The starting design is a 66-residue minibinder, modelled against an inosine-uridine preferring nucleoside hydrolase from the Terrabacteria group.

Target sequence: MKVHLDTDLGGDPDDACALVMLLGWPGVEIVGITTSLEVAGRRAGCVSHYLQLAGRTDIPVVAGAGSSLTTGRTFDPTWGDERYWPTGISPHPSPPGAALDLLDGNVSDGATVVAIGAQTNLALLEIIRPGSLSGVRVVAMGGWLGGPGAGLPVWGPERDWNVQCDTRAAEVVAGAADLTLVTMPVSMRAHLRGRDLPRLRSAGPVGSLLARQSEAYAHDSDRSALAAANSGLPGDLVNFHWDPVTCAVAVGWPGAELAERIVRPRLQGGVLDFRDDPEGRPTTVTVDIDSDAFGERWLRCVEAVGLGGARPSPS

Starting binder sequence: MDEPISDLTEEQFNKMFKFFILVGDPGHSQSRISEDISDAYLEELRSNGNKLTPEQILDFIDRHLG

Predicted complex (target, then binder):
Amino acid sequence: MKVHLDTDLGGDPDDACALVMLLGWPGVEIVGITTSLEVAGRRAGCVSHYLQLAGRTDIPVVAGAGSSLTTGRTFDPTWGDERYWPTGISPHPSPPGAALDLLDGNVSDGATVVAIGAQTNLALLEIIRPGSLSGVRVVAMGGWLGGPGAGLPVWGPERDWNVQCDTRAAEVVAGAADLTLVTMPVSMRAHLRGRDLPRLRSAGPVGSLLARQSEAYAHDSDRSALAAANSGLPGDLVNFHWDPVTCAVAVGWPGAELAERIVRPRLQGGVLDFRDDPEGRPTTVTVDIDSDAFGERWLRCVEAVGLGGARPSPS
Amino acid sequence: MDEPISDLTEEQFNKMFKFFILVGDPGHSQSRISEDISDAYLEELRSNGNKLTPEQILDFIDRHLG
């Protein structure tokens, strides 16, 4: 399966968790990686660092859009923060438009696009070359259809980061692509837990970096207080697996329950969600996930990457 | 065969990107100007088989916003 990954990696380590899982997923060919909400190639540099640790510098990485189509804004990565990046990271800038050329080539070659950031690059391609996303399978982290289940944080669509960072892009993509939404209320059920950290630390330099960044982010986002306030979250919550679940759905993980719905994006007061509408478009959406099965699958993929260079000694 | 989008200079790409923000912003305070330019752009697309090259887009921007 050919996958083109579009990501804002370099903030929440969740994107890195997703990338490493894909690298360890059997039968997956990552044909290219583009970045959004980019800052002078810093996010692409963060991606390249993970690829270097995984021995996969053969994968093209191209820095994409430097801001949102909706707001004209971007957000700084964790670049230069030693708690996240213990070694120096080189930026990986690209010529303007190069990300759109890579994306266009990969979708023309039949790649599935996995969008785990703001959808700005995908929307730009469709705007500049109308019809580019027609018949293209896009699996996106985000979208709001209904709310979180019992015991989970009582959040609304305003927390749906990837969509709200660029609502114009989300509208363009929803109107053009063969879309699957891995929604925040459903993916909120998948967790990186404190009990997982020893296995990560034992999964080579890649696993060690994921553990380091996840601990830093858990502190910065006060995940402990969030878990204490919400009975549906594990007491040892480190982070959510928003993007890893999205990537797993894209590559055919059987632990996700999916349904086809006819939906339309709705923008109210600058906040975009999705609604059932008979005049909308067919869209695949997540209904439920096997959270425990996911956690084990994710860990095994990370271990496959981190330990894949080691060979058993005959003895 | 479409020319690579990366053949554009940084200045050209940024001009095009700023144009798409202007015409795509549903809450833009100058929405009347944005709507007029957006309507003209849709007519330009229709007159050219619903596809414009980046050079044609930049020429449109220069003619209407120059």
């Amino acid at each position: 399966m050919k996958v083109h990954l579009d990501t804002d990696l370099g903030g929440d380590p969740d994107d890195a968790c997703a990338l490493v899982m894909l690298l360890g997923w059997p039968g997956v060919e990552i044909v290219g990686i583009t970045t959004s909400l980019e800052v002078a190639g810093r996010r692409a540099g963060c991606v390249s660092h993970y690829l270097q640790l995984a021995g996969r510098t053969d994968i093209p990485v191209v820095a994409g859009a430097g801001s949102s189509l909706t707001t004209g804004r971007t957000f700084d990565p964790t670049w230069g923060d030693e708690r996240y990046w213990p070694t120096g990271i080189s930026p990986h800038p690209s010529p303007p438009g190069a990300a759109l050329d890579l994306l266009d080539g990969n979708v023309s070659d039949g790649a599935t696009v996995v969008a785990i950031g703001a959808q700005t690059n995908l929307a730009l391609l469709e705007i500049i070359r109308p019809g580019s996303l027609s018949g293209v399978r896009v699996v996106a982290m985000g979208g709001w259809l209904g709310g979180p289940g019992a015991g989970l944080p009582v959040w609304g669509p305003e927390r749906d980061w990837n969509v709200q960072c660029d609502t114009r892009a989300a509208e363009v993509v929803a109107g053009a692509a063969d879309l699957t939404l891995v929604t925040m209320p459903v993916s909120m059920r998948a967790h990186l837990r404190g009990r997982d950290l020893p296995r990560l630390r034992s999964a080579g330099p890649v696993g060690s970096l994921l553990a380091r960044q996840s601990e830093a982010y858990a502190h910065d986002s006060d995940r402990s207080a969030l878990a204490a306030a919400n009975s549906g979250l594990p007491g040892d919550l480190v982070n959510f697996h928003w993007d890893p679940v999205t990537c797993a759905v894209a590559v055919g993980w059987p632990g996700a329950e999916l349904a086809e719905r006819i939906v339309r994006p709705r923008l109210q007061g600058g906040v975009l969600d999705f609604r059932d509408d008979p005049e909308g478009r067919p869209t695949t959406v997540t209904v439920d996930i096997d959270s425990d099965a996911f956690g084990e699958r994710w860990l095994r993929c990370v271990e496959a990457v981190g330990l894949g260079g080691a060979r058993p000694s005959p003895s | 065969m479409d020319e690579p989008i990366s053949d554009l200079t940084e200045e050209q790409f940024n001009k095009m990107f700023k144009f798409f923000i202007l015409v795509g912003d549903p809450g833009h305070s100058q929405s009347r100007i944005s709507e007029d330019i957006s309507d003209a752009y849709l007519e330009e697309l229709r007159s050219n088989g619903n596809k414009l090259t980046p050079e044609q887009i930049l020429d449109f921007i220069d003619r209407h916003l120059g």

All structures and outcomes here are computed predictions, not measurements, and real binding may differ.

The binder's first helix lays F13, M16, F17, F20 and I21 across a mostly nonpolar target surface that includes L69, P96, L100, L124, I127 and I128. In the binder's N-terminal loop, D2 and E3 engage target R129, while I5 and S6 hydrogen-bond to target D101. Each candidate is compared with the parent sequence, the best design up to that point.

## Candidate 1: position 53

The edit is T to S at position 53, a loop residue with no steady target contact. It is predicted to be neutral, and the parent sequence stays. Serine also stays off the target, so the lost methyl group probably matters little.

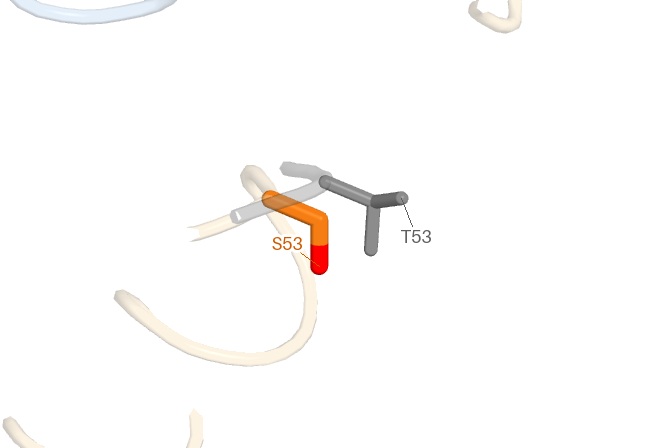
T to S at position 53, with the old side chain gray and the new orange; target residues, blue in close-ups, are too distant to appear. Only one of the repeated predictions is pictured each time, with dashes for its possible hydrogen bonds; the discussion ignores those that don't recur across predictions.

## Candidate 2: positions 28 and 42

H to R at position 28, in a loop, comes with L to D at position 42, in the second helix. Neither old residue has a lasting target contact. The pair is computed to be favorable, and both edits enter the parent sequence. The new residues also stay clear of the target, so contacts neither explain the gain nor assign it to one edit.

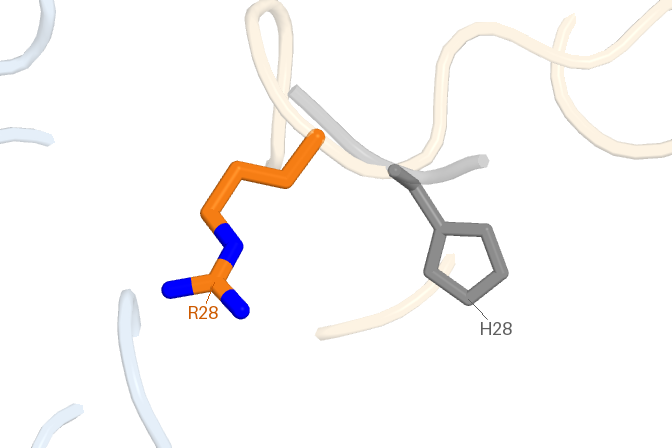
H to R at position 28, with no target residue near enough to draw.

## Candidate 3: position 13

F to L at position 13 changes a first-helix residue that rests against target P96, G97 and L100. This is predicted to be severely damaging and is dropped. The binder can no longer be placed reliably. Leucine is still hydrophobic, but may lack the broad, flat face needed to cover the proline and glycine.

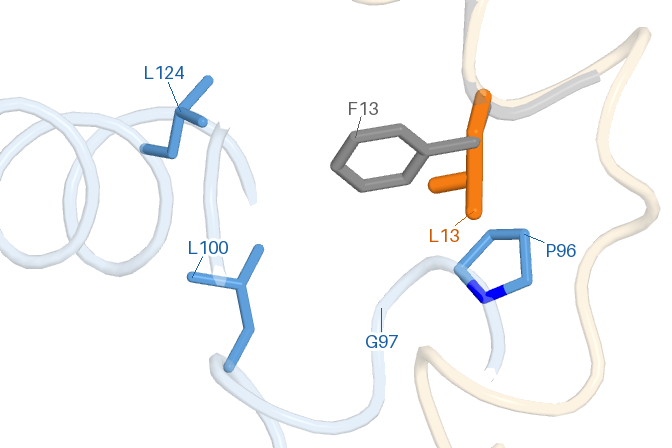
F to L at position 13, beside target P96, G97, L100 and L124.

## Candidate 4: positions 21 and 57

The edits are I to V at position 21, which touches target L69, and I to F at position 57, a third-helix site without steady target contact. The candidate is far inferior by the score, and neither edit is kept. Binder V21 still reaches target L69 and F57 gains no partner, leaving the loss unexplained by contacts. The bulkier ring might disturb the binder's own packing.

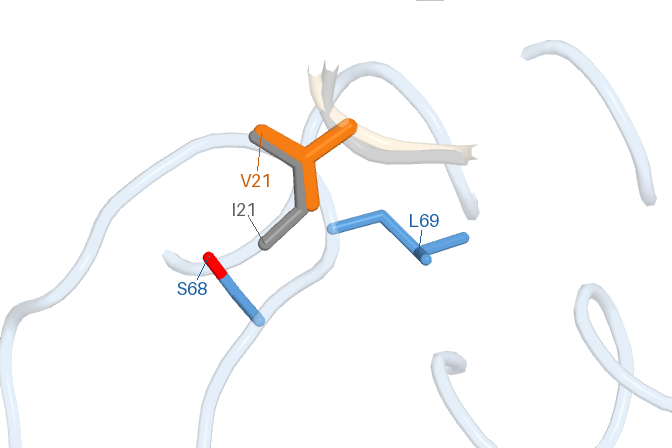
I to V at position 21, near target S68 and L69.

## Candidate 5: position 6

S to G at position 6 alters a loop residue that touches target A98 and hydrogen-bonds to target D101 through both backbone and side chain. The edit is predicted to be tolerated, without a gain, so serine stays. Glycine keeps only the backbone bond, and binder F13 loses touch with target L100. The serine side chain appears dispensable.

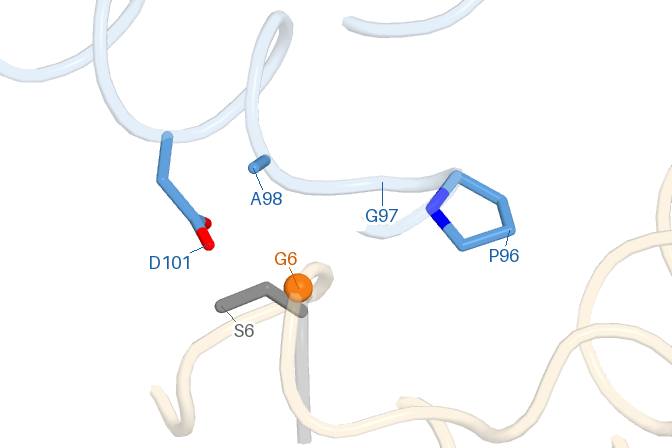
S to G at position 6, with target P96, G97, A98 and D101.

## Candidate 6: position 5

The edit is I to V at position 5. This loop isoleucine nestles among target G97, L100, I128 and R129, with a backbone hydrogen bond to D101. The modelled interaction gets much weaker, and the parent sequence stands. Valine keeps the bond but no longer reaches target I128 or R129, and binder F13 slips off target L100. The shorter side chain probably cannot span the site.

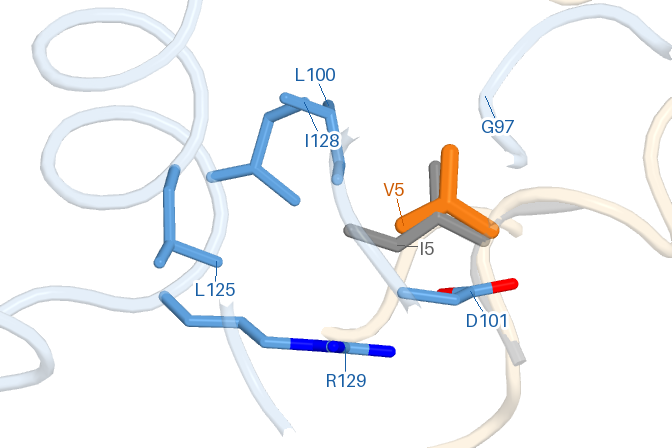
I to V at position 5, among target G97, L100, D101, I128 and R129.

## Candidate 7: positions 3 and 13

E to D at position 3 is paired with F to E at position 13. Binder E3 has a backbone hydrogen bond to target R129, and F13 covers target P96, G97 and L100. The combination is predicted to be strongly deleterious and is discarded. No dependable bound arrangement emerges. A carboxylate on a nonpolar patch is a plausible cause, given the leucine result at position 13, though the two edits are not separated.

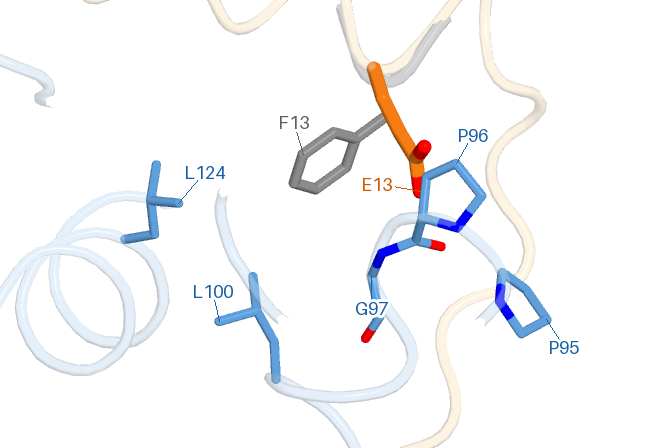
F to E at position 13, with the variant overlaid on the earlier design's pose near target P96, G97 and L100.

## Candidate 8: position 13

F to W at position 13 enlarges the ring lying over target P96, G97 and L100. It is computed to be unfavorable, so phenylalanine remains. Tryptophan keeps those contacts and adds target L124 and I128, so wider contact alone is not enough. Its penalty is smaller than leucine's, suggesting that the site suits an aromatic ring and fits phenylalanine best.

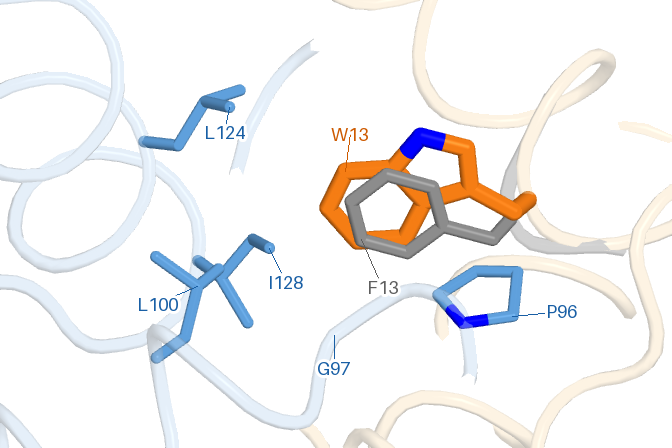
F to W at position 13, against target P96, G97, L100, L124 and I128.

## Candidate 9: position 5

I to M at position 5 replaces the branched side chain between target G97, L100, I128 and R129. The result is inferior by the score and is not carried forward. Methionine keeps all these partners and the backbone bond to target D101, so no missing contact accounts for the loss. Taken with valine, it suggests that both the reach and the relatively rigid shape of isoleucine matter.

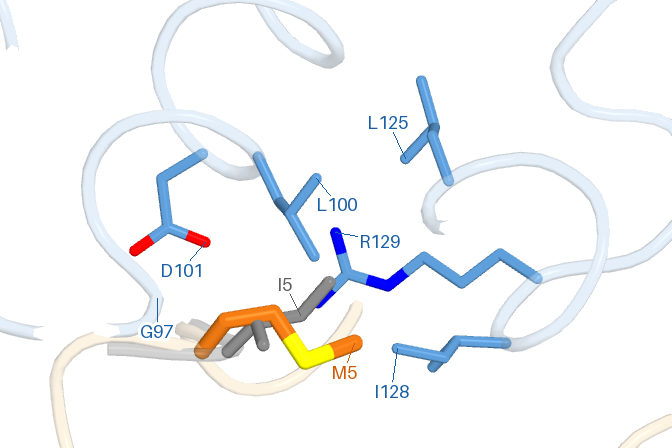
I to M at position 5, surrounded by target G97, L100, D101, I128 and R129.

## Candidate 10: position 3

E to K at position 3 reverses the charge of a residue that has a backbone hydrogen bond to target R129. The edit is predicted to be beneficial and joins the parent sequence. Lysine keeps that bond and adds no contact. Longer-range electrostatics around this acidic binder loop could contribute, but the contacts offer no explanation.

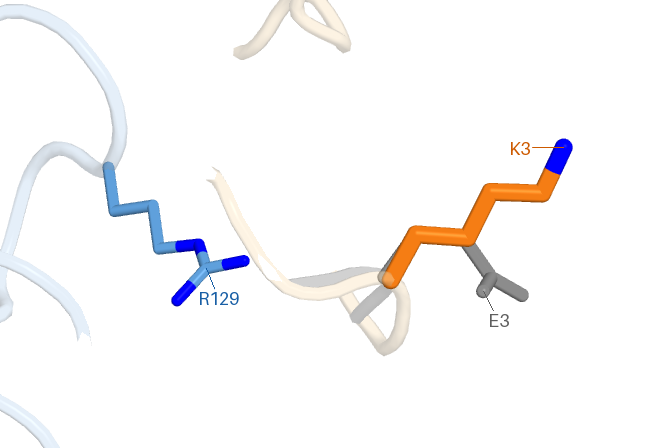
E to K at position 3, next to target R129.

## Candidate 11: position 17

F to I at position 17 changes a first-helix residue spanning target S67, L69, T120 and L124. The modelled interaction gets weaker, and phenylalanine is retained. Isoleucine reaches only target L124; binder I5 also loses target G97, and binder F20 loses target L124. The ring probably bridges the target's loop and helix in a way the shorter side chain cannot.

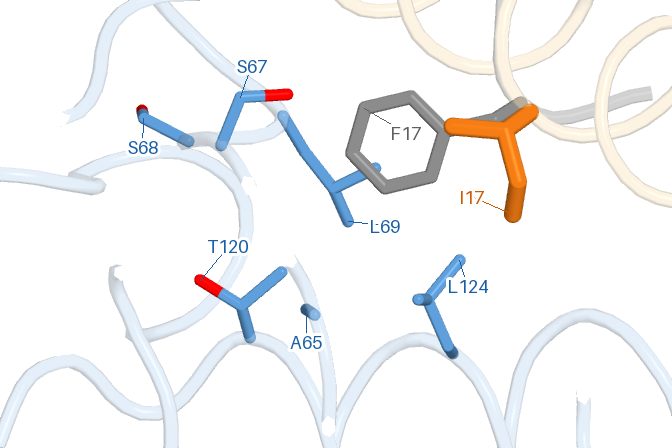
F to I at position 17, facing target S67, L69, T120 and L124.

## Candidate 12: position 28

The edit is R to T at position 28, where arginine has no persistent target partner. The modelled interaction is essentially unchanged, and arginine stays. Threonine has no partner either. The gain in candidate 2 therefore seems not to require arginine specifically.

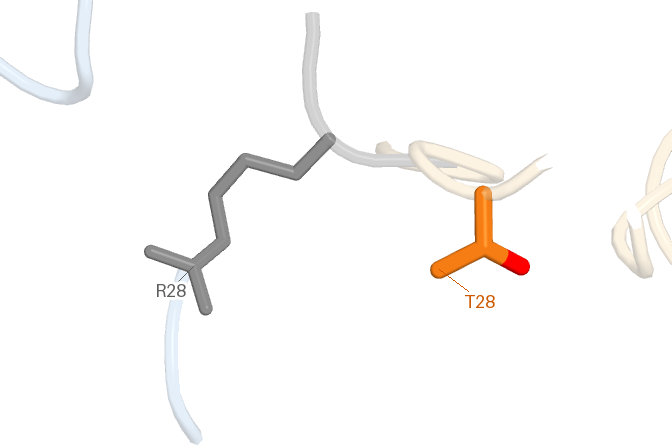
R to T at position 28, with the old binder overlaid on the new pose and no target residue in drawing range.

## Candidate 13: positions 4 and 24

P to D at position 4 comes with G to R at position 24. The loop proline only grazes target D101 and R129, and the first-helix glycine just brushes target R168. Together the edits are computed to be highly unfavorable, and both are dropped. The binder's placement becomes uncertain. Each edit puts a charge near a like charge on the target, and losing proline may loosen the loop, so either could be responsible.

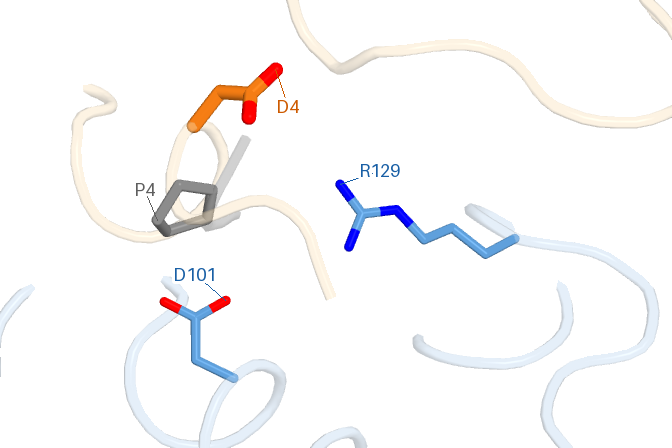
P to D at position 4, near target D101 and R129.

## Candidate 14: position 20

The edit is F to L at position 20. In the parent sequence, this residue lies against target L124, I127 and I128 and has a backbone hydrogen bond to R168. The change is predicted to be deleterious and is not kept. Leucine holds only target I127. New contacts from binder D2, K51 and P54 to target R129, P130 and I128, respectively, apparently do not make up for the ring.

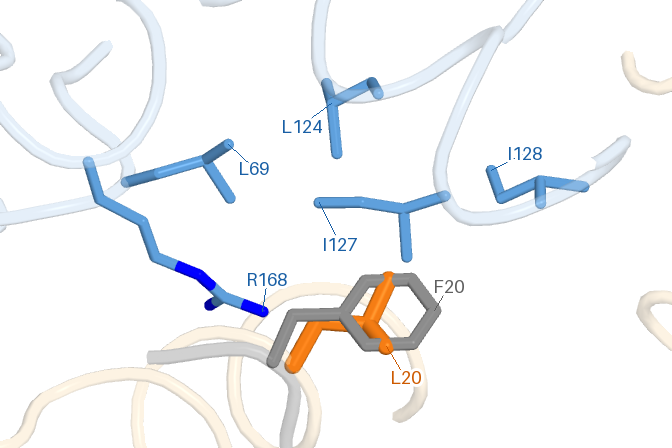
F to L at position 20, with target L124, I127, I128 and R168.

## Candidate 15: position 27

G to A at position 27 adds a methyl group to a loop residue lacking steady target contact. The candidate is about level by the score, so glycine remains. Alanine makes no lasting contact either, and the loop seems to have room for it.

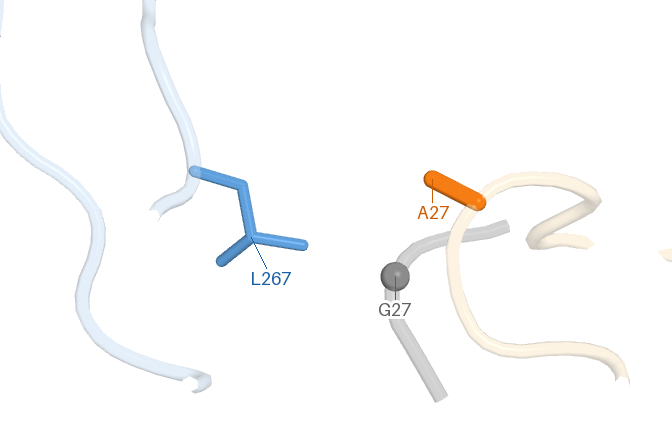
G to A at position 27, with target L267.

## Candidate 16: position 54

P to N at position 54 changes a third-helix residue that only skims target I128. This is predicted to be advantageous, and the candidate becomes the parent sequence. Asparagine hydrogen-bonds to target R129, while binder M16 loses target I128 and binder F20 loses target L124. The new polar contact plausibly outweighs those losses, as an amide is a good acceptor for arginine.

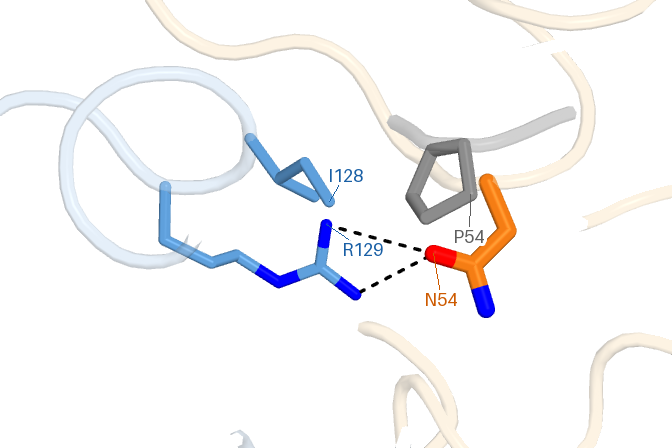
P to N at position 54, beside target I128 and R129.

## Candidate 17: position 21

I to V at position 21, now alone, shortens the side chain touching target L69. It is predicted to be neutral, and isoleucine stays. Valine meets target L69 and G72, while binder F17 loses target T120. This points to phenylalanine at position 57 as the likelier problem in candidate 4, although the parent sequence has since changed.

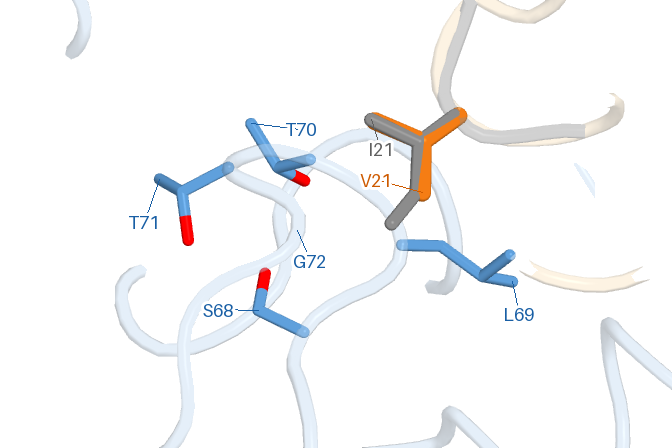
I to V at position 21, along the target loop from S68 to G72.

## The resulting design

The best design is candidate 16, which differs from the start by carrying K3, R28, D42 and N54. It is far superior to the starting design by the score, and its interface is predicted with confidence.

Final binder sequence: MDKPISDLTEEQFNKMFKFFILVGDPGRSQSRISEDISDAYDEELRSNGNKLTNEQILDFIDRHLG

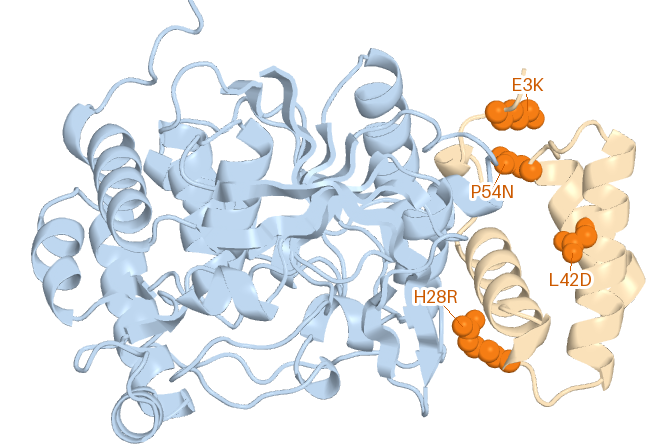
The final complex, with the target pale blue, the binder pale orange and the side chains that differ from the start as orange spheres.

Against this target, the predictions favor closely fitted hydrophobic side chains. Binder I5 spans target G97, L100, I128 and R129. Binder F13 covers target P96, G97 and L100, F17 bridges the target's L69 loop and L124 helix, and F20 rests on target I127 and I128. Position 21 accepts isoleucine or valine beside target L69.

Around this core, the favored design holds target D101 through backbone bonds at positions 5 and 6. It surrounds target R129 with a salt bridge from D2, a backbone bond from position 3, where lysine is preferred to glutamate, and a hydrogen bond from N54. Binder R28 and D42 are favored as a pair for reasons the contacts do not show.

The predictions argue against swapping the interface phenylalanines for smaller aliphatic residues, enlarging F13 to tryptophan, or replacing I5 with valine or methionine. They also suggest caution with charge at positions 4, 13 and 24 and bulk at position 57, although those edits appear only in combinations.